Scientist: The target is the YcgL domain-containing protein CWE09_05510 from Gammaproteobacteria, or possibly one domain of it.

Target sequence: MLCSIYKSLNKADTYLYLPHQELFSELPQTLQQLFTPHTLVTTLKVTPERRFARFQGAELINHIEQDGYFLQLPPTQQDLLTEFKARSQPSKSE

Starting minibinder: SPYAPFFAIFGPPFLYMYLRAMRRFGDPRRALRQFKREAKGYGWDDADARSMFNILKEYVAAQ

What site does the minibinder cover?

Colleague: A largely hydrophobic patch of strands and a neighbouring arginine-rich loop. All the structures and binding effects here are computed, not measured. The binder's first helix lays Pro5, Phe6, Ala8, Ile9 and Phe10 across target Ile5, Tyr15, Val41, Leu44 and Phe52. Further along, binder Tyr42, Trp44 and Asp48 meet the target loop at Arg50 and Arg51.

Scientist: With the starting design as the running best, what does I9K do?

Colleague: Predicted affinity decreases sharply. Binder Ile9 nestles among target Ile5, Val41 and Phe52, and its backbone hydrogen-bonds to that of target Ala53. With lysine there is no reliable binding pose, probably because burying a charge among those nonpolar groups is costly.

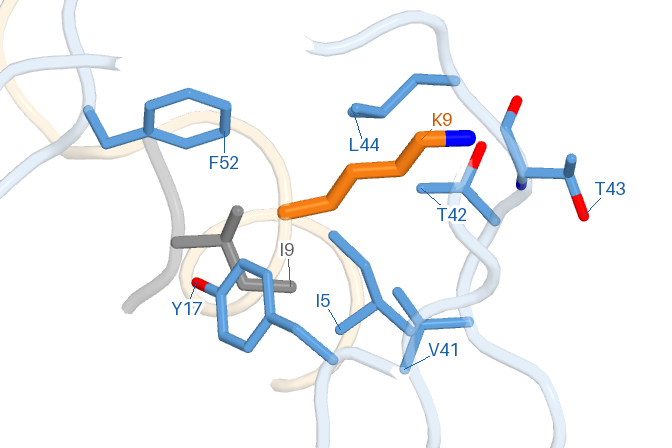
I9K laid onto the earlier pose, with the old side chain gray, the new one orange, and target residues including Ile5, Val41 and Phe52 blue. Only one of the repeated predictions is pictured each time, with dashes for its possible hydrogen bonds; the text goes by what most predictions agree on, which may be fewer bonds.

Scientist: How about G43W+D48Q?

Colleague: That variant ranks far worse and cannot be placed with confidence. Gly43, in a binder loop, only grazes target Thr47, Glu49 and Arg50, while Asp48, in the binder's fourth helix, rests against that arginine and forms a salt bridge with it. Tryptophan may crowd the loop, and glutamine lacks the charge, but this pair cannot separate the two effects.

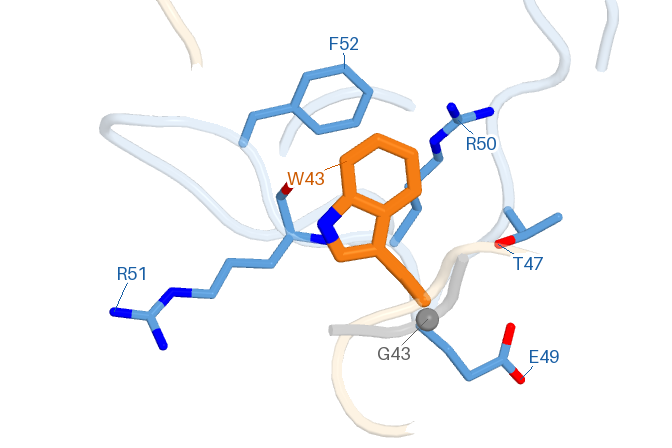
G43W laid onto the earlier pose, with target Thr47, Glu49, Arg50, Arg51 and Phe52.

Scientist: What happens with A8R?

Colleague: It ranks worse. Binder Ala8 lies against target Tyr15 and hydrogen-bonds through its backbone to target Gln72. The pose becomes uncertain with arginine, so a small side chain may be what lets the first helix approach closely.

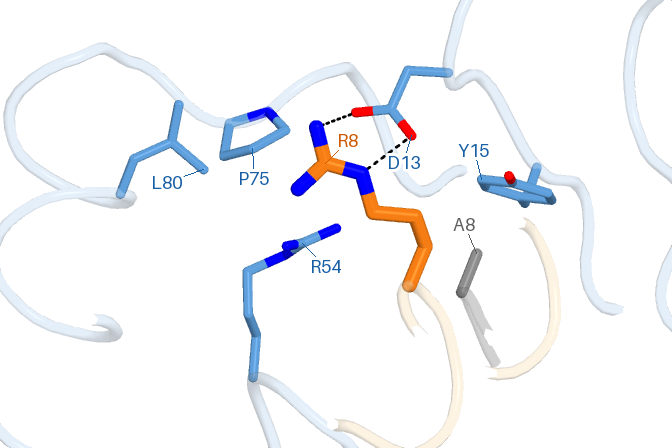
A8R with target Asp13, Tyr15, Arg54, Pro75 and Leu80.

Scientist: And Y42W?

Colleague: Predicted affinity decreases. At this position in the binder's third helix, either ring leans on target Arg51 and the backbone hydrogen bond between the two residues persists. The contacts don't explain the decrease.

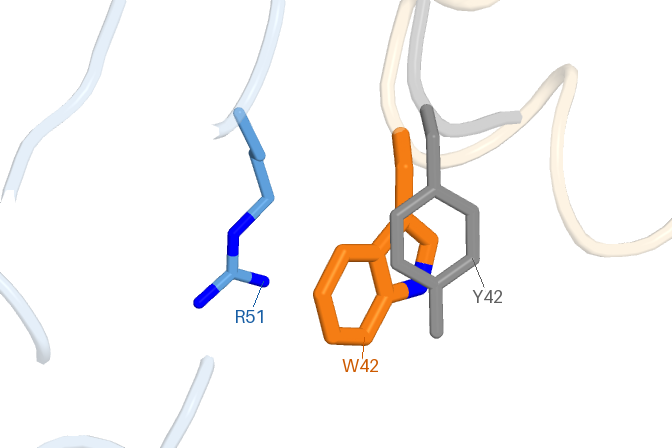
Y42W beside target Arg51.

Scientist: How does Y16R+D48Y fare?

Colleague: It ranks far worse, with no dependable pose. Tyr16, in the binder's second helix, has only a glancing contact with target Lys92, whereas replacing Asp48 removes the salt bridge to target Arg50. That loss is a plausible cause, though neither edit is isolated.

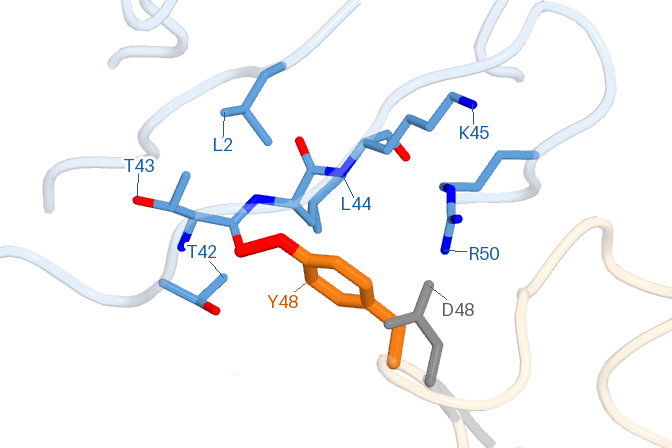
D48Y with target residues including Leu44, Lys45 and Arg50.

Scientist: What does F10R do?

Colleague: It brings a large decrease in predicted affinity. Phe10, in the binder's first helix, sits against target Leu44 and Phe52. Arginine offers these hydrophobic neighbours a charged group, which may be why the variant has no convincing placement.

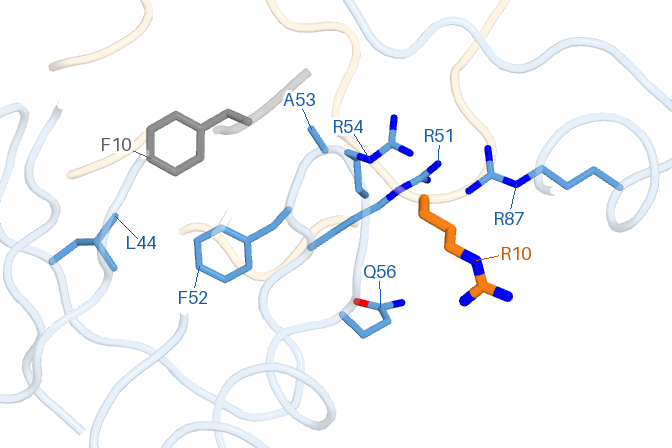
F10R laid onto the earlier pose, with target residues including Leu44, Arg51, Phe52 and Arg54.

Scientist: What about G11W+D48E?

Colleague: The pair ranks far worse, and its pose is unresolved. Gly11, in the loop after the binder's first helix, just brushes target Ala53, and tryptophan adds much bulk there. Glutamate keeps the charge that binder Asp48 presents to target Arg50 but extends it by one carbon. Either edit, or both, could be responsible.

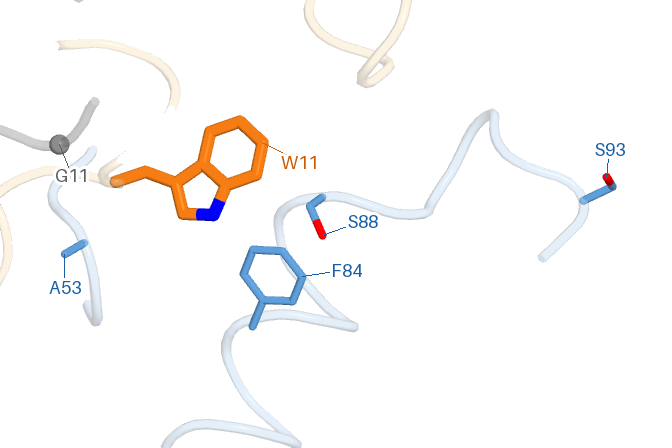
G11W with target Ala53, Phe84, Ser88 and Ser93.

Scientist: How does P5I compare?

Colleague: It ranks worse. Isoleucine keeps the first-helix proline's contacts with target Tyr15 and Val41 and adds target Lys7. Binder Gly43 and Trp44 gain hydrogen bonds to the target loop, and Trp44 reaches target Phe52. However, binder Phe6 and Ile9 lose target Val41, and binder Phe10 loses target Phe52. The gains may not repay that lost packing.

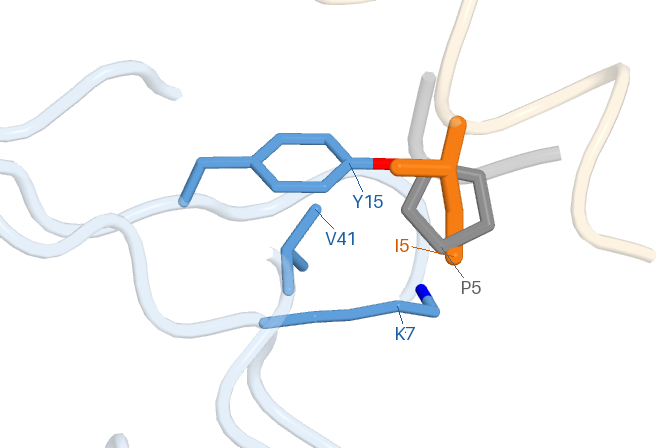
P5I with target Lys7, Tyr15 and Val41.

Scientist: And I9L?

Colleague: Predicted affinity decreases greatly. Leucine is about as hydrophobic as isoleucine, yet the fit against target Ile5, Val41 and Phe52 is no longer reliably predicted. Together with I9K, this suggests that shape matters as well as nonpolar character: isoleucine branches next to the backbone, leucine one carbon further out.

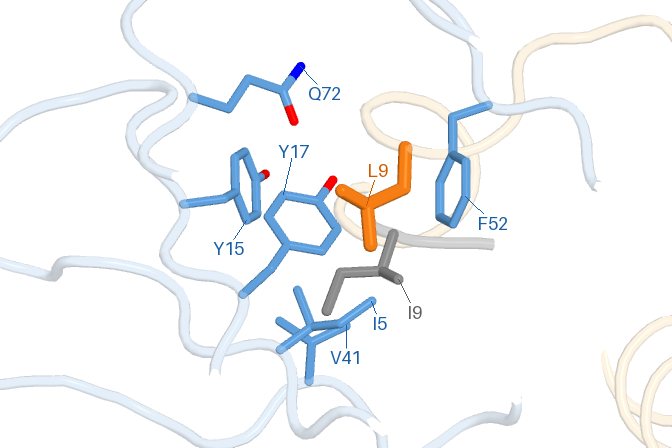
I9L among target residues including Ile5, Tyr17, Val41 and Phe52.

Scientist: What comes of P5K?

Colleague: This variant ranks far worse. Where binder Pro5 meets target Tyr15 and Val41, lysine yields no trustworthy pose. It does more harm than isoleucine, perhaps because a positive charge suits neither that surface nor nearby target Lys7.

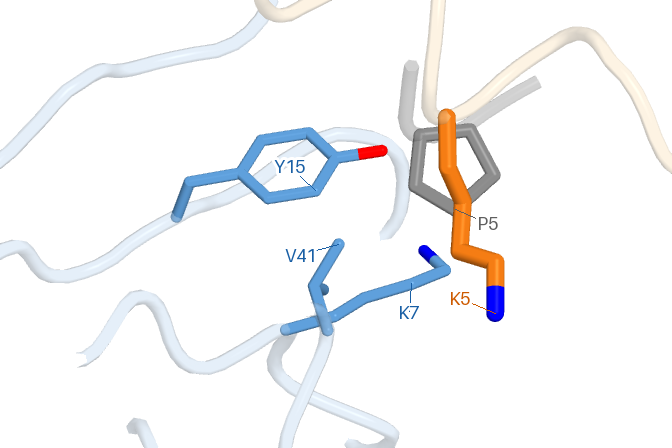
P5K with target Lys7, Tyr15 and Val41.

Scientist: What is the result of A4M+G43Q?

Colleague: A steep decrease in predicted affinity, with the binder's placement uncertain. Ala4, in its first helix, skims target Tyr15, much as its Gly43 skims the target loop. Both edits enlarge small residues that may have little room, but their shares are unknown.

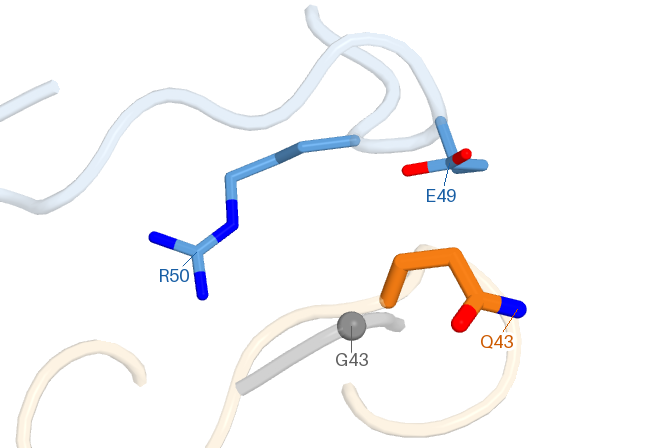
G43Q beside target Glu49 and Arg50.

Scientist: What does G43W do alone?

Colleague: It ranks far worse and lacks a settled pose, so it does harm even without D48Q. Although binder Gly43 hardly contacts target Thr47, Glu49 and Arg50, glycine may allow a backbone turn or a close approach that larger residues hinder.

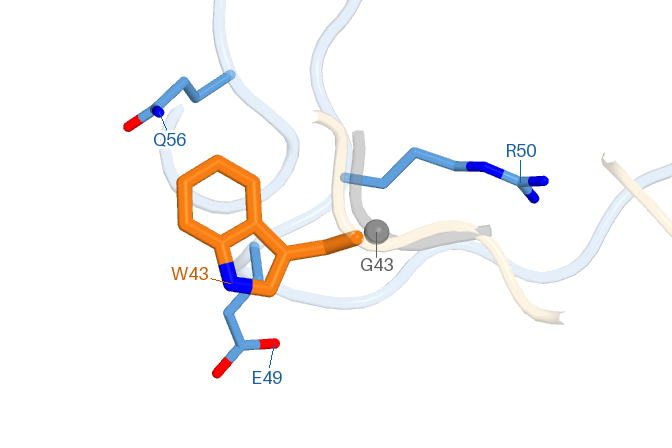
G43W with target Glu49, Arg50 and Gln56.

Scientist: How about P12N?

Colleague: Predicted affinity decreases. Neither residue touches the target consistently, so the contacts offer no explanation. Proline may help set the start of the binder's second helix.

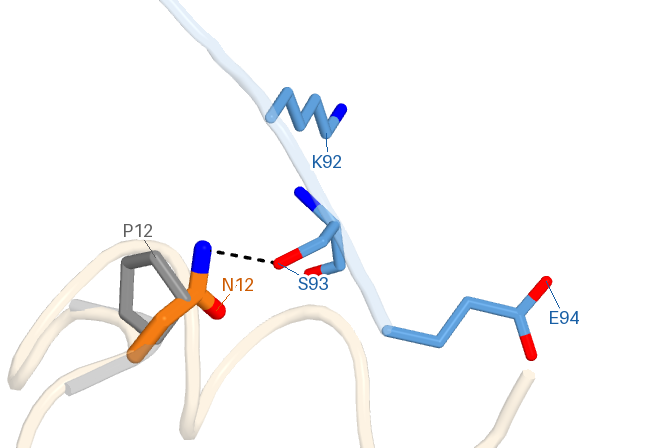
P12N with target Lys92, Ser93 and Glu94.

Scientist: And D48L?

Colleague: It ranks far worse, leaving no credible pose. Leucine is of similar size to aspartate but cannot form the salt bridge to target Arg50. This single edit supports the inference that the charge matters.

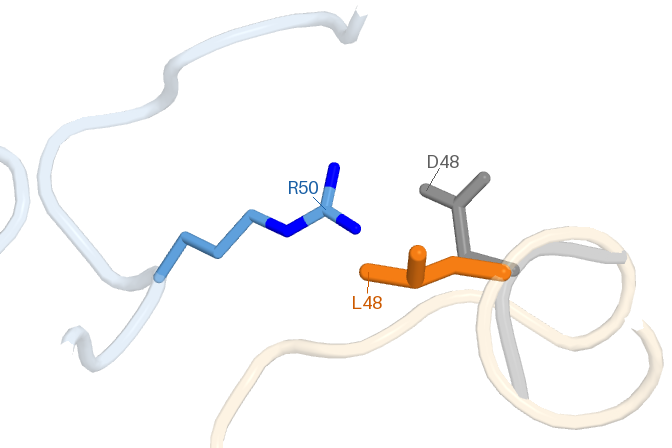
D48L laid onto the earlier pose, beside target Arg50.

Scientist: What happens with W44Y?

Colleague: Predicted affinity increases, and this variant replaces the starting design as the running best. In the binder loop, tyrosine lies against target Arg50 as tryptophan does, and adds a hydrogen bond to the backbone of target Arg51. The pose shifts, and the backbone of binder Gly43 gains a hydrogen bond to target Arg50. Binder Phe6, Phe10 and Asp48 lose their packing against target Val41, Phe52 and Arg50, respectively, though the salt bridge survives. The smaller, hydroxyl-bearing ring may seat the two loops together well enough to outweigh those losses.

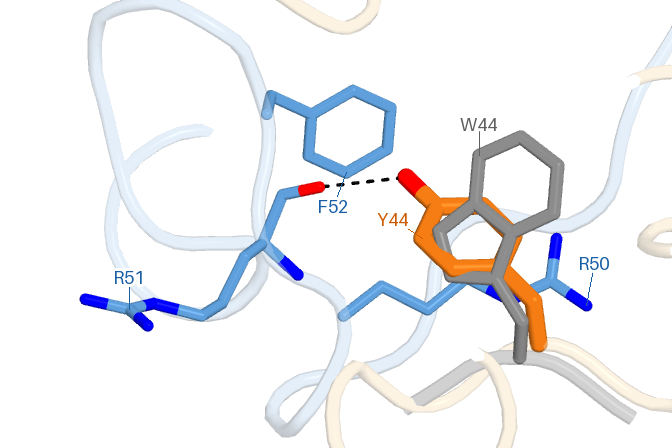
W44Y with target Arg50, Arg51 and Phe52.

Scientist: On that background, what does P5W do?

Colleague: It ranks better and joins W44Y in the running best. Binder Trp5 keeps the contacts with target Tyr15 and Val41, extends to target Thr42, and adds a backbone hydrogen bond to Tyr15. Since isoleucine and lysine both rank worse here, a broad aromatic face may be what suits these strands, although those variants lack W44Y.

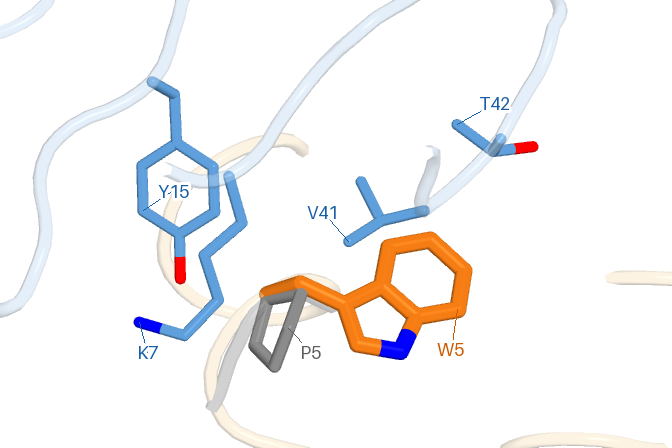
P5W with target Lys7, Tyr15, Val41 and Thr42.

Scientist: What about K36I+R50E, which changes the binder's own Arg50?

Colleague: Predicted affinity increases, and both edits enter the running best. They sit in the binder's third and fourth helices, with no persistent target contact before or after, so contacts don't account for the gain. A less positive binder might suit the target's basic loop, or the fold might be steadier, but neither edit can be credited alone.

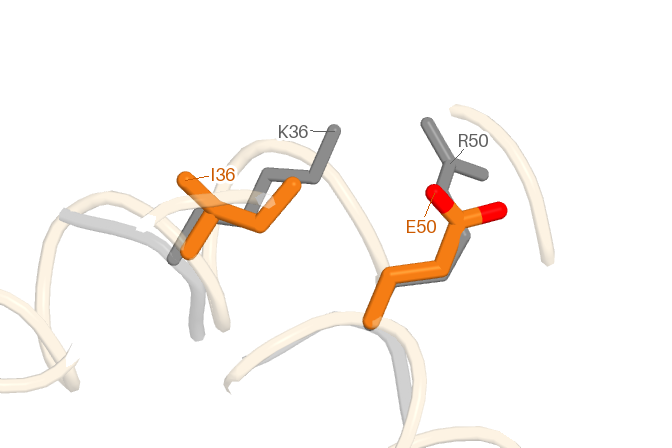
K36I+R50E, with no target residue near enough to be drawn.

Scientist: Which design is best overall?

Colleague: The one carrying P5W+K36I+W44Y+R50E. It ranks far better than the start, and its interface is confidently predicted, including salt bridges from binder Asp45 to target Lys45 and Arg50.

Final sequence: SPYAWFFAIFGPPFLYMYLRAMRRFGDPRRALRQFIREAKGYGYDDADAESMFNILKEYVAAQ

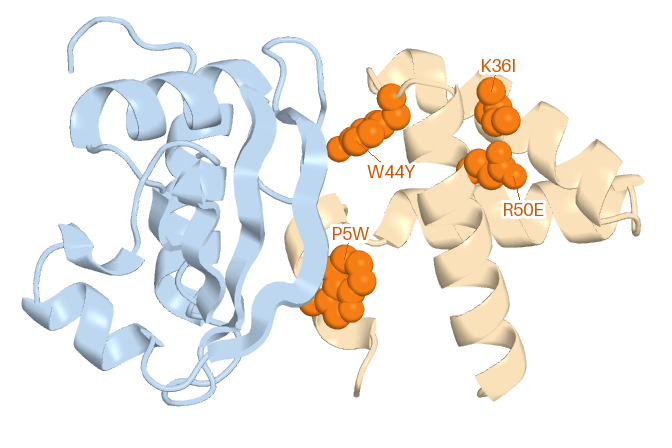
The whole final complex, with the target pale blue, the binder pale orange, and side chains that differ from the start as orange spheres.

Scientist: So what does this target want from a binder?

Colleague: Over the hydrophobic patch, the predictions favor a closely fitted helix: tryptophan at binder position 5 across target Tyr15, Val41 and Thr42, a small residue at 8, isoleucine at 9 against target Ile5 and Phe52, and phenylalanine at 10 against target Leu44.

At target Arg50 and Arg51, they favor hydrogen bonds and complementary charge, supplied by binder Tyr42, Gly43 and Tyr44 together with Asp45 and Asp48. Away from the interface, they favor binder Ile36 and Glu50 as a pair.

They disfavor positive charges on the first helix's binding face, bulk at binder position 43, tryptophan at 42, and losing binder Asp48 or Pro12. Even leucine for isoleucine at binder position 9 is predicted to be costly, so a side chain's shape deserves as much care as its chemistry.